# Swaps in a minibinder against a Bacillota Nudix hydrolase

The target was a Nudix hydrolase from Bacillota.

Target sequence: MELWDAYDAHLNVIGGQVLVREKKIPCGVFHLVSEIIVKHSDGTYLLTQRDPRKNLGGMWEASAGGSALQGESPLDCAKRELREETGIVTDDFVEVGRVLHQRHQTYYVNYLCHTDVDKDSIVLQEGEISAYKWVTCDELRGMSREELATQRIQNFIAELG

Starting binder: SRFLNPMVRKALKKFEKFLKRLEKESDKEKKIKSYKEFPEEMMEDFKKEFLKNAGNDPKLKEEYEEYKEYLEDEFEEDFKDFLKKLQ

Backbone model:
């Protein structure tokens, strides 16, 4: 059973309330998700392919992310998710955005992570991610929409780069 | 499930083709009308395909609702971007 802190719309923890993954989130309450885009020192970005058994299976996204566990800050969550999903361990994170999604009942915190790891050293989390690749901005622009879990990642990376 | 993922990829591919056709249209009012109508047509087609292939399976119905929400969100964001570009 995975537990989450409950947040209000301003990303303040609501004391005395704990959310449970896959259970209904009460109206006006949100859970926290950190999303991480990984940029290599050579200018390429890390894409990861969702496990075929997951929703949107086989689609690509940049680069890692997931729900914050109870007691985690957004940055704690970002570091853990990146390590678990890719094996990358680093402190080089920059917060680049926050988005409140009413329908998802999710507060997203977005990070850009810079790394100089060996590009062949990625260790994928079994059952979550099936493949990875490093792409330039131009290569990302050339990917078709049905390959990508969201078009927003192409727009986001273009604005950064 | 394997049936639902191909359906979602098919819908995204259709929408991408639609956007490419829409870029060729020169009439602004016609572009706006098409952009309001096409997502509705796509969501209706997506529902019909689901019902045809898996309509009474409760597990697949739950996944269908998640994918329906995903597609609606993606189409809504694309429409907002489209309106900004018309200005």
């Amino acid at each position: 059973m995975e537990l989450w802190d409950a947040y209000d719309a301003h990303l303040n923890v609501i004391g005395g309330q704990v959310l449970v993954r896959e259970k209904k989130i009460p109206c006006g309450v949100f859970h926290l998700v950190s999303e991480i885009i990984v940029k290599h020192s050579d200018g390429t970005y890390l894409l990861t392919q969702r496990d075929p058994r997951k929703n949107l299976g086989g689609m690509w996204e940049a680069s890692a992310g997931g729900s914050a566990l109870q007691g985690e800050s957004p940055l704690d969550c970002a570091k853990r998710e990146l390590r678990e999903e890719t094996g990358i361990v680093t402190d080089d994170f920059v917060e680049v955005g926050r988005v409140l999604h009413q329908r998802h009942q999710t507060y997203y915190v977005n990070y850009l992570c810079h790394t100089d790891v060996d590009k062949d050293s990625i260790v994928l989390q079994e059952g979550e991610i099936s493949a990875y690749k490093w792409v330039t901005c131009d290569e990302l622009r050339g990917m078709s929409r049905e390959e990508l879990a969201t078009q927003r990642i192409q727009n986001f990376i273009a604005e950064l780069g | 499930s394997r049936f639902l993922n191909p359906m979602v990829r098919k819908a995204l591919k259709k929408f991408e083709k639609f956007l490419k056709r829409l870029e060729k249209e020169s009439d602004k009012e016609k572009k706006i009308k098409s952009y309001k109508e096409f997502p509705e047509e796509m969501m209706e087609d997506f529902k019909k395909e689901f019902l045809k292939n898996a309509g009474n399976d409760p597990k697949l119905k739950e996944e269908y609702e998640e994918y329906k929400e995903y597609l609606e969100d993606e189409f809504e964001e694309d429409f907002k971007d489209f309106l900004k570009k018309l200005q």

All structures and changes in binding were computational predictions, and none was checked by measurement.

## 1. R9L and E16G

In the starting design, the first template, binder Arg9 lay against target Met59 and Glu146. Glu16, also on helix 1, packed on target Ser144 and Arg145 and hydrogen-bonded to the latter's backbone. Predicted binding was far weaker, and the mutant could not be placed reliably. Losing both charged side chains, and adding a helix-destabilizing glycine, may have loosened this edge.

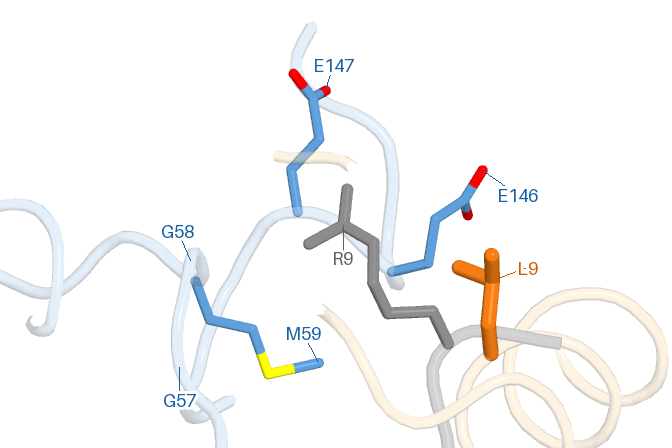
R9L near target Met59 and Glu146, with the old side chain gray, the new one orange and target residues blue. Here and below, any dashes link polar atoms that lie close in one sampled model; a bond that most other predictions lack is treated as absent in the text.

## 2. L12V and D81Q

Binder Leu12 rested on target Met59, Arg145 and Glu146, while Asp81 on helix 3 grazed target Asn155. Predicted affinity was lower. No dependable pose emerged, but the shorter, β-branched valine may have filled the site less well.

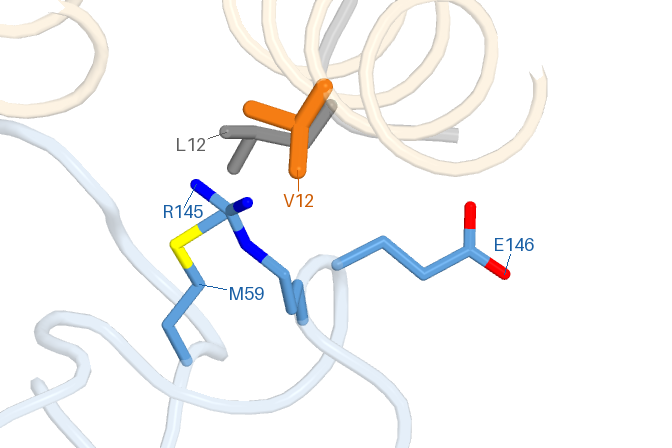
L12V beside target Met59, Arg145 and Glu146.

## 3. E16K and E72A

These swaps replaced binder Glu16, next to target Arg145, and Glu72, which formed a salt bridge with target Arg103. The mutant had much weaker predicted binding. Its position on the target was uncertain, although removing acids from beside both arginines plausibly spoiled the charge match.

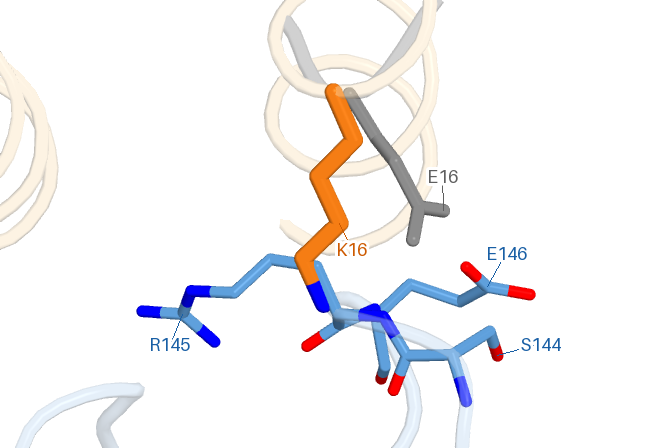
E16K overlaid on the template's pose, with target Ser144, Arg145 and Glu146.

## 4. N5L, E16D and D45N

Binder Asn5 brushed the target loop around Leu56, Glu16 held target Ser144 and Arg145, and Asp45 on helix 2 had no lasting target contact. Predicted affinity was essentially unchanged, and the template was kept. Leu5 packed on target Leu56 and Gly57, and Asn45 remained unengaged. Asp16 still met Arg145 but lost the backbone hydrogen bond and the Ser144 contact, so a gain and a loss may have canceled.

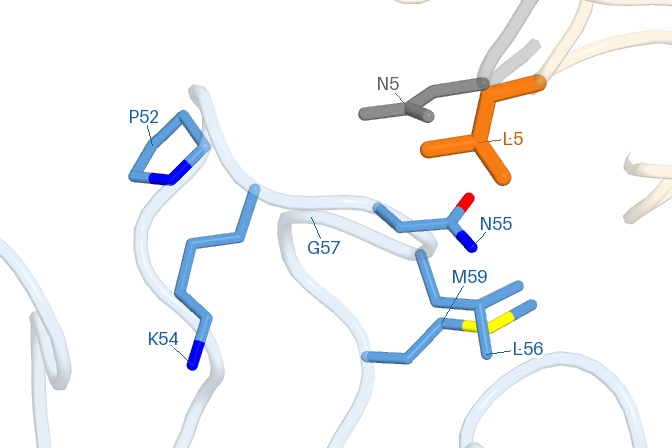
N5L beside target Asn55, Leu56 and Gly57.

## 5. F38Y and D78N

Binder Phe38, on helix 2, made no persistent contact with the target, and Asp78 only skimmed target Gln151. Predicted binding was far weaker. No convincing complex was obtained, and the sparse original contacts did not explain the loss.

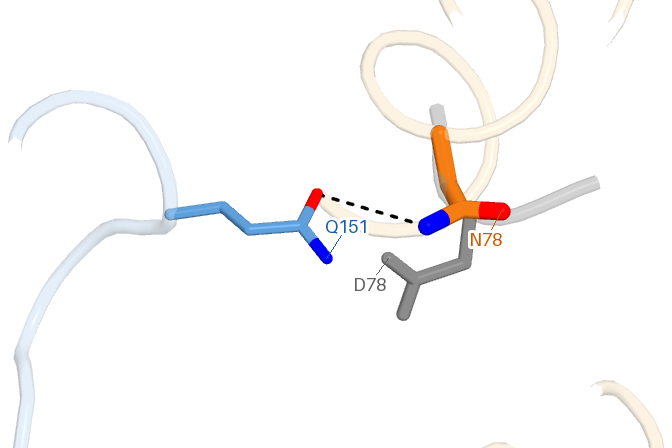
D78N near target Gln151.

## 6. K13R and D81W

Binder Lys13 and Asp81 made only glancing contacts, with target Glu146 and Asn155 respectively. Predicted affinity was higher, and this mutant became the template. Arg13 packed against Glu146 and formed a salt bridge with it. Trp81 hydrogen-bonded to Asn155 and lay on both that residue and target Glu159, which also gained a salt bridge from binder Lys84. Arginine's reach and the broad indole ring probably turned marginal positions into useful ones, though their contributions were not separated.

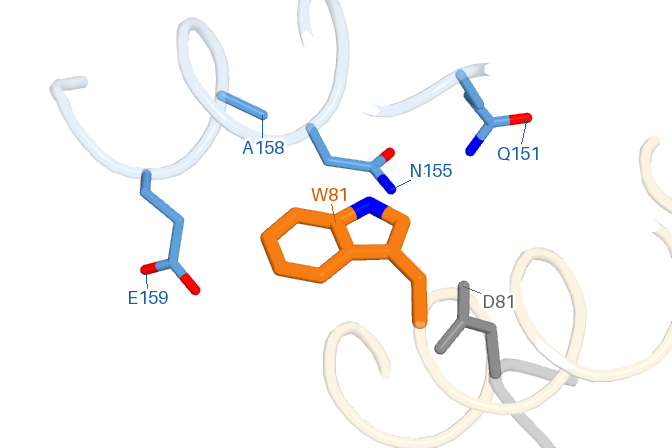
D81W beside target Asn155, Ala158 and Glu159.

## 7. N5L, R9K and E69K

Binder Asn5 grazed target Leu56 and Gly57, Arg9 lay on target Met59 and Glu146, and Glu69 on helix 3 leaned against target Arg103. Predicted binding was far stronger, and all three swaps entered the template.

Leu5 packed on Leu56, Lys9 kept the arginine's partners, and Lys69 spanned Arg103 and target His104. Binder Glu66 moved its hydrogen bond from target Asn55 to His104, while Glu72 and Asp73 gained packing on target Arg103 and His101 respectively. A closer fit around the Arg103 loop may have contributed, but no swap was tested alone.

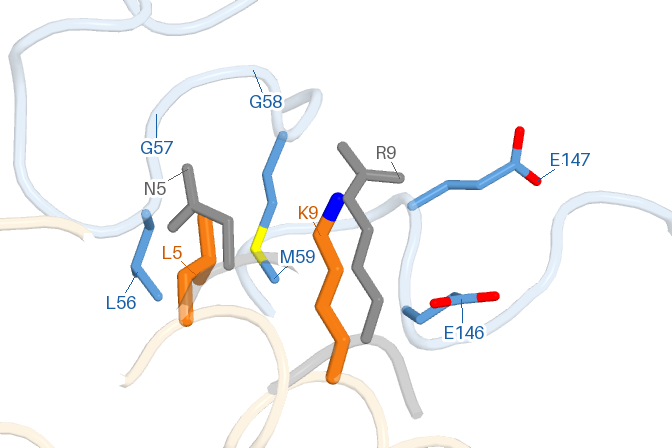
R9K and N5L near target Leu56, Met59 and Glu146.

## 8. K33Q, K69E and E76Q

Binder Lys33 on helix 2 had no regular target partner, Lys69 covered target Arg103 and His104, and Glu76 formed a salt bridge with Arg103. Predicted affinity was much lower. Glu69 touched only Arg103, and neither glutamine engaged the target. Binder Glu66 returned to target Asn55, and Asp73 lost its packing and backbone hydrogen bond at Arg103. The grip on this loop appeared to have slackened, through either or both of the helix 3 swaps.

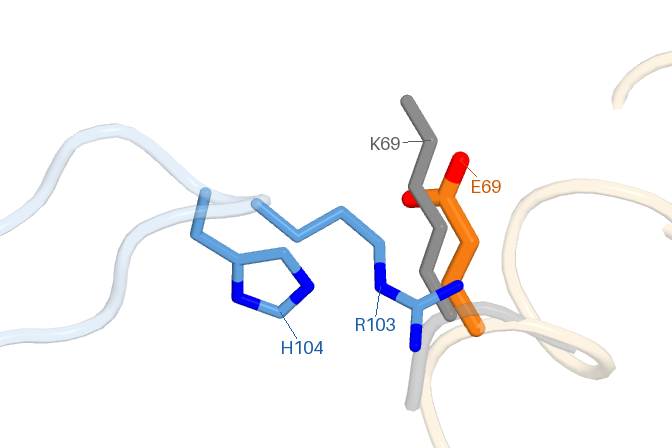
K69E beside target Arg103 and His104.

## 9. R13N and Y70W

Binder Arg13 paired with target Glu146. Tyr70 packed on target Leu56 and Ala149 and hydrogen-bonded to target Arg145 and the Ala149 backbone. The pair of swaps gave weaker predicted binding. Asn13 scarcely reached Glu146, and Trp70 kept only the Leu56 contact. Binder Glu74 gained a salt bridge with target Arg152, but contacts from Leu12, Glu16 and Glu66 were lost. The missing charge at 13 and hydroxyl at 70 were both plausible causes.

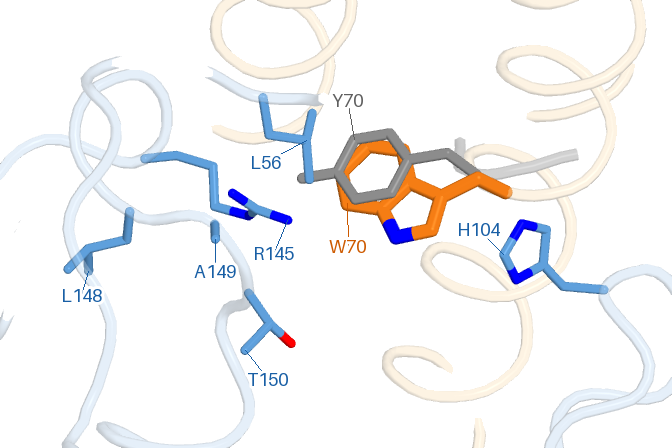
Y70W among target Leu56, Arg145 and Ala149.

## 10. K69Q, E76M and E77L

Binder Lys69 and Glu76 both contacted the target's Arg103 loop. Glu77 packed on target Val99, hydrogen-bonded to His101 and formed a salt bridge with Arg152. Predicted binding was far weaker. Gln69 kept only Arg103, Met76 had no stable partner, and Leu77 just brushed Arg152. Neighboring contacts to the loop also faded. Nonpolar side chains probably could not substitute for acids facing these arginines.

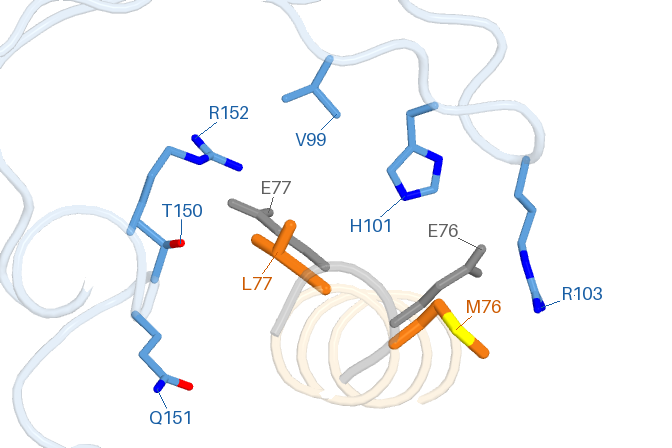
E77L and E76M near target His101, Arg103 and Arg152.

## 11. Y70T, E77S and W81L

Along binder helix 3, Tyr70 linked target Leu56, Arg145 and Ala149, and Glu77 engaged target Val99, His101 and Arg152. Trp81 covered target Asn155, Ala158 and Glu159, hydrogen-bonding to the last. Predicted affinity was far lower, with no reliable binding pose. Shrinking all three side chains likely removed too much packing and polar contact at once.

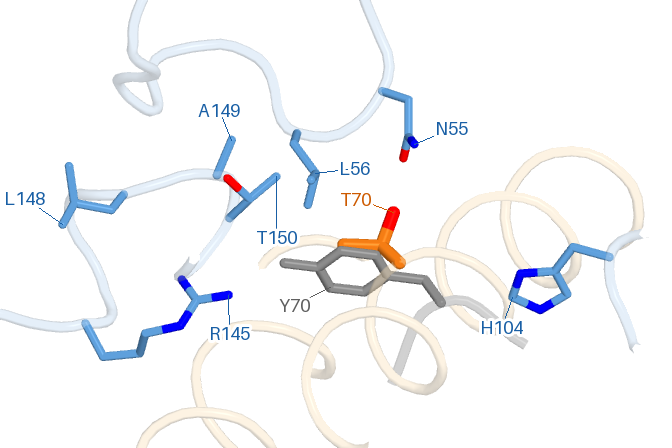
Y70T near target Leu56, Arg145 and Ala149.

## 12. D73S and E76A

Binder Asp73 hydrogen-bonded to the target backbone from Gln102 to His104 and to the His104 side chain, and packed on His101 and Arg103. Like Glu76, it formed a salt bridge with Arg103. Much weaker binding was predicted. Ser73 made only a hydrogen bond to His101, Ala76 lost contact, and binder Glu66, Lys69 and Glu77 each lost an interaction. The Asp73 carboxylate had probably anchored the loop, although the accompanying swap prevented a firm attribution.

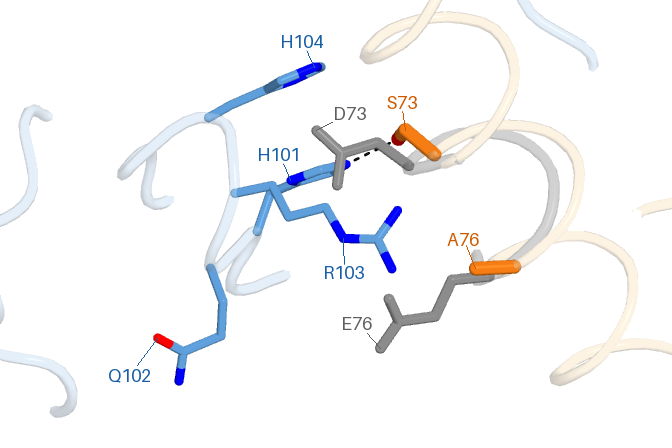
D73S and E76A beside target His101, Gln102, Arg103 and His104.

## 13. K9Y, R13H and E76D

Binder Lys9 lay on target Met59 and Glu146, Arg13 paired with Glu146, and Glu76 paired with target Arg103. The mutant's predicted affinity was far lower. Tyr9 kept only Met59, and His13 touched Glu146 without a salt bridge. Asp76 preserved its salt bridge, so the loss of positive charge near Glu146 was a plausible cause. Hydrogen bonds from binder Glu66 and Trp81 also disappeared.

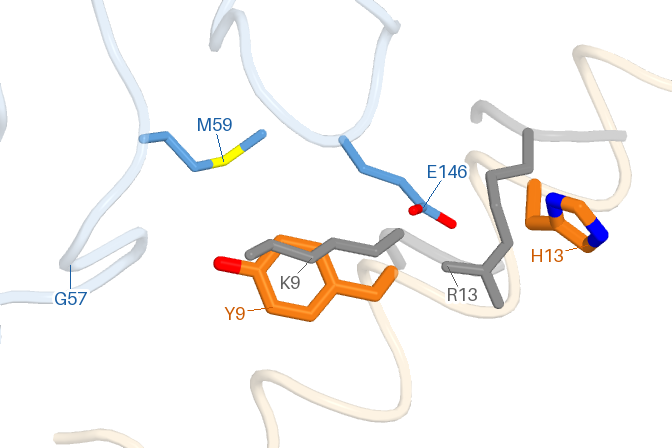
K9Y and R13H near target Met59 and Glu146.

## 14. E16L and E76I

Binder Glu16 contacted target Ser144 and Arg145, and Glu76 was paired with target Arg103. Predicted binding was again much weaker. Leu16 and Ile76 only grazed their respective arginines, and binder Arg13 lost its salt bridge with target Glu146. Contacts from Glu66 and Asp73 to the Arg103 loop also lapsed. Hydrophobic side chains seemed poorly suited to these basic patches.

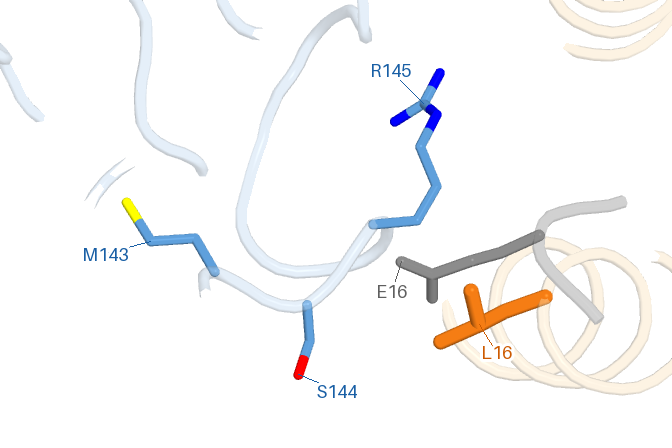
E16L beside target Ser144 and Arg145.

## 15. Y67H, Y70E and E76D

Binder Tyr67 packed on target Leu56 and hydrogen-bonded to its backbone. Tyr70 joined target Leu56, Arg145 and Ala149, and Glu76 paired with target Arg103. Predicted affinity was lower. His67 made only light contact with target Asn55 and Leu56, Glu70 hydrogen-bonded to Asn55 alone, and Asp76 kept the salt bridge. Losing the tyrosine cover over Leu56 was the likeliest explanation.

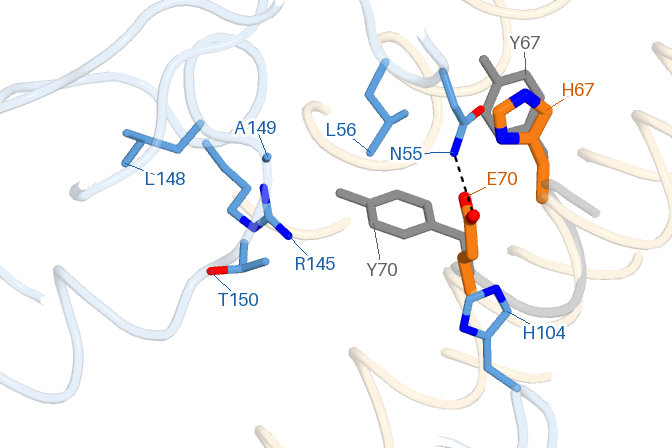
Y70E and Y67H near target Asn55, Leu56, Arg145 and Ala149.

## Final design and target preferences

Mutant 7 was the best design overall. It carried N5L, R9K, K13R, E69K and D81W, had a confidently modelled interface, and showed far stronger predicted binding than the starting design.

Final binder: SRFLLPMVKKALRKFEKFLKRLEKESDKEKKIKSYKEFPEEMMEDFKKEFLKNAGNDPKLKEEYEEYKKYLEDEFEEDFKWFLKKLQ

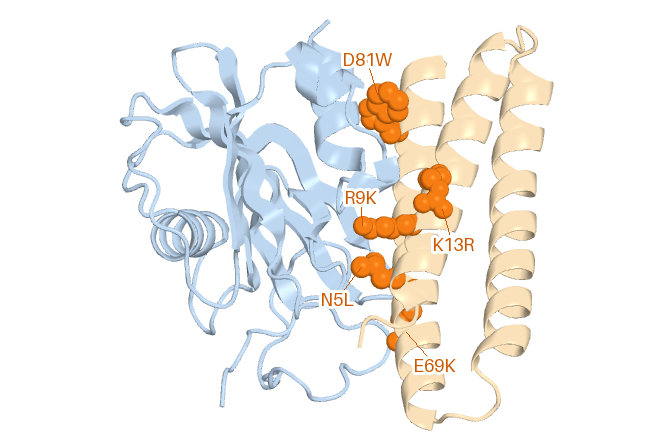
The final complex, with the target pale blue, the binder pale orange and side chains differing from the start as orange spheres.

The predictions favored an acidic face on binder helix 3: Glu72, Asp73 and Glu76 toward target Arg103, Glu74 toward Arg145, and Glu77 toward His101 and Arg152. Lys69 and Glu66 completed the contact with target His104. Aromatic side chains were preferred at either end of this face, with Tyr67 and Tyr70 over target Leu56 and Trp81 on the target helix bearing Asn155 and Glu159.

On helix 1, the predictions favored leucines at 5 and 12, Lys9 and Arg13 near target Glu146, and an acid at 16 beside target Arg145. They disfavored neutral or hydrophobic replacements for the arginine-facing acids, loss of positive charge near Glu146, and replacement of Tyr70. Because every mutant combined swaps, these preferences remained inferences for any single position.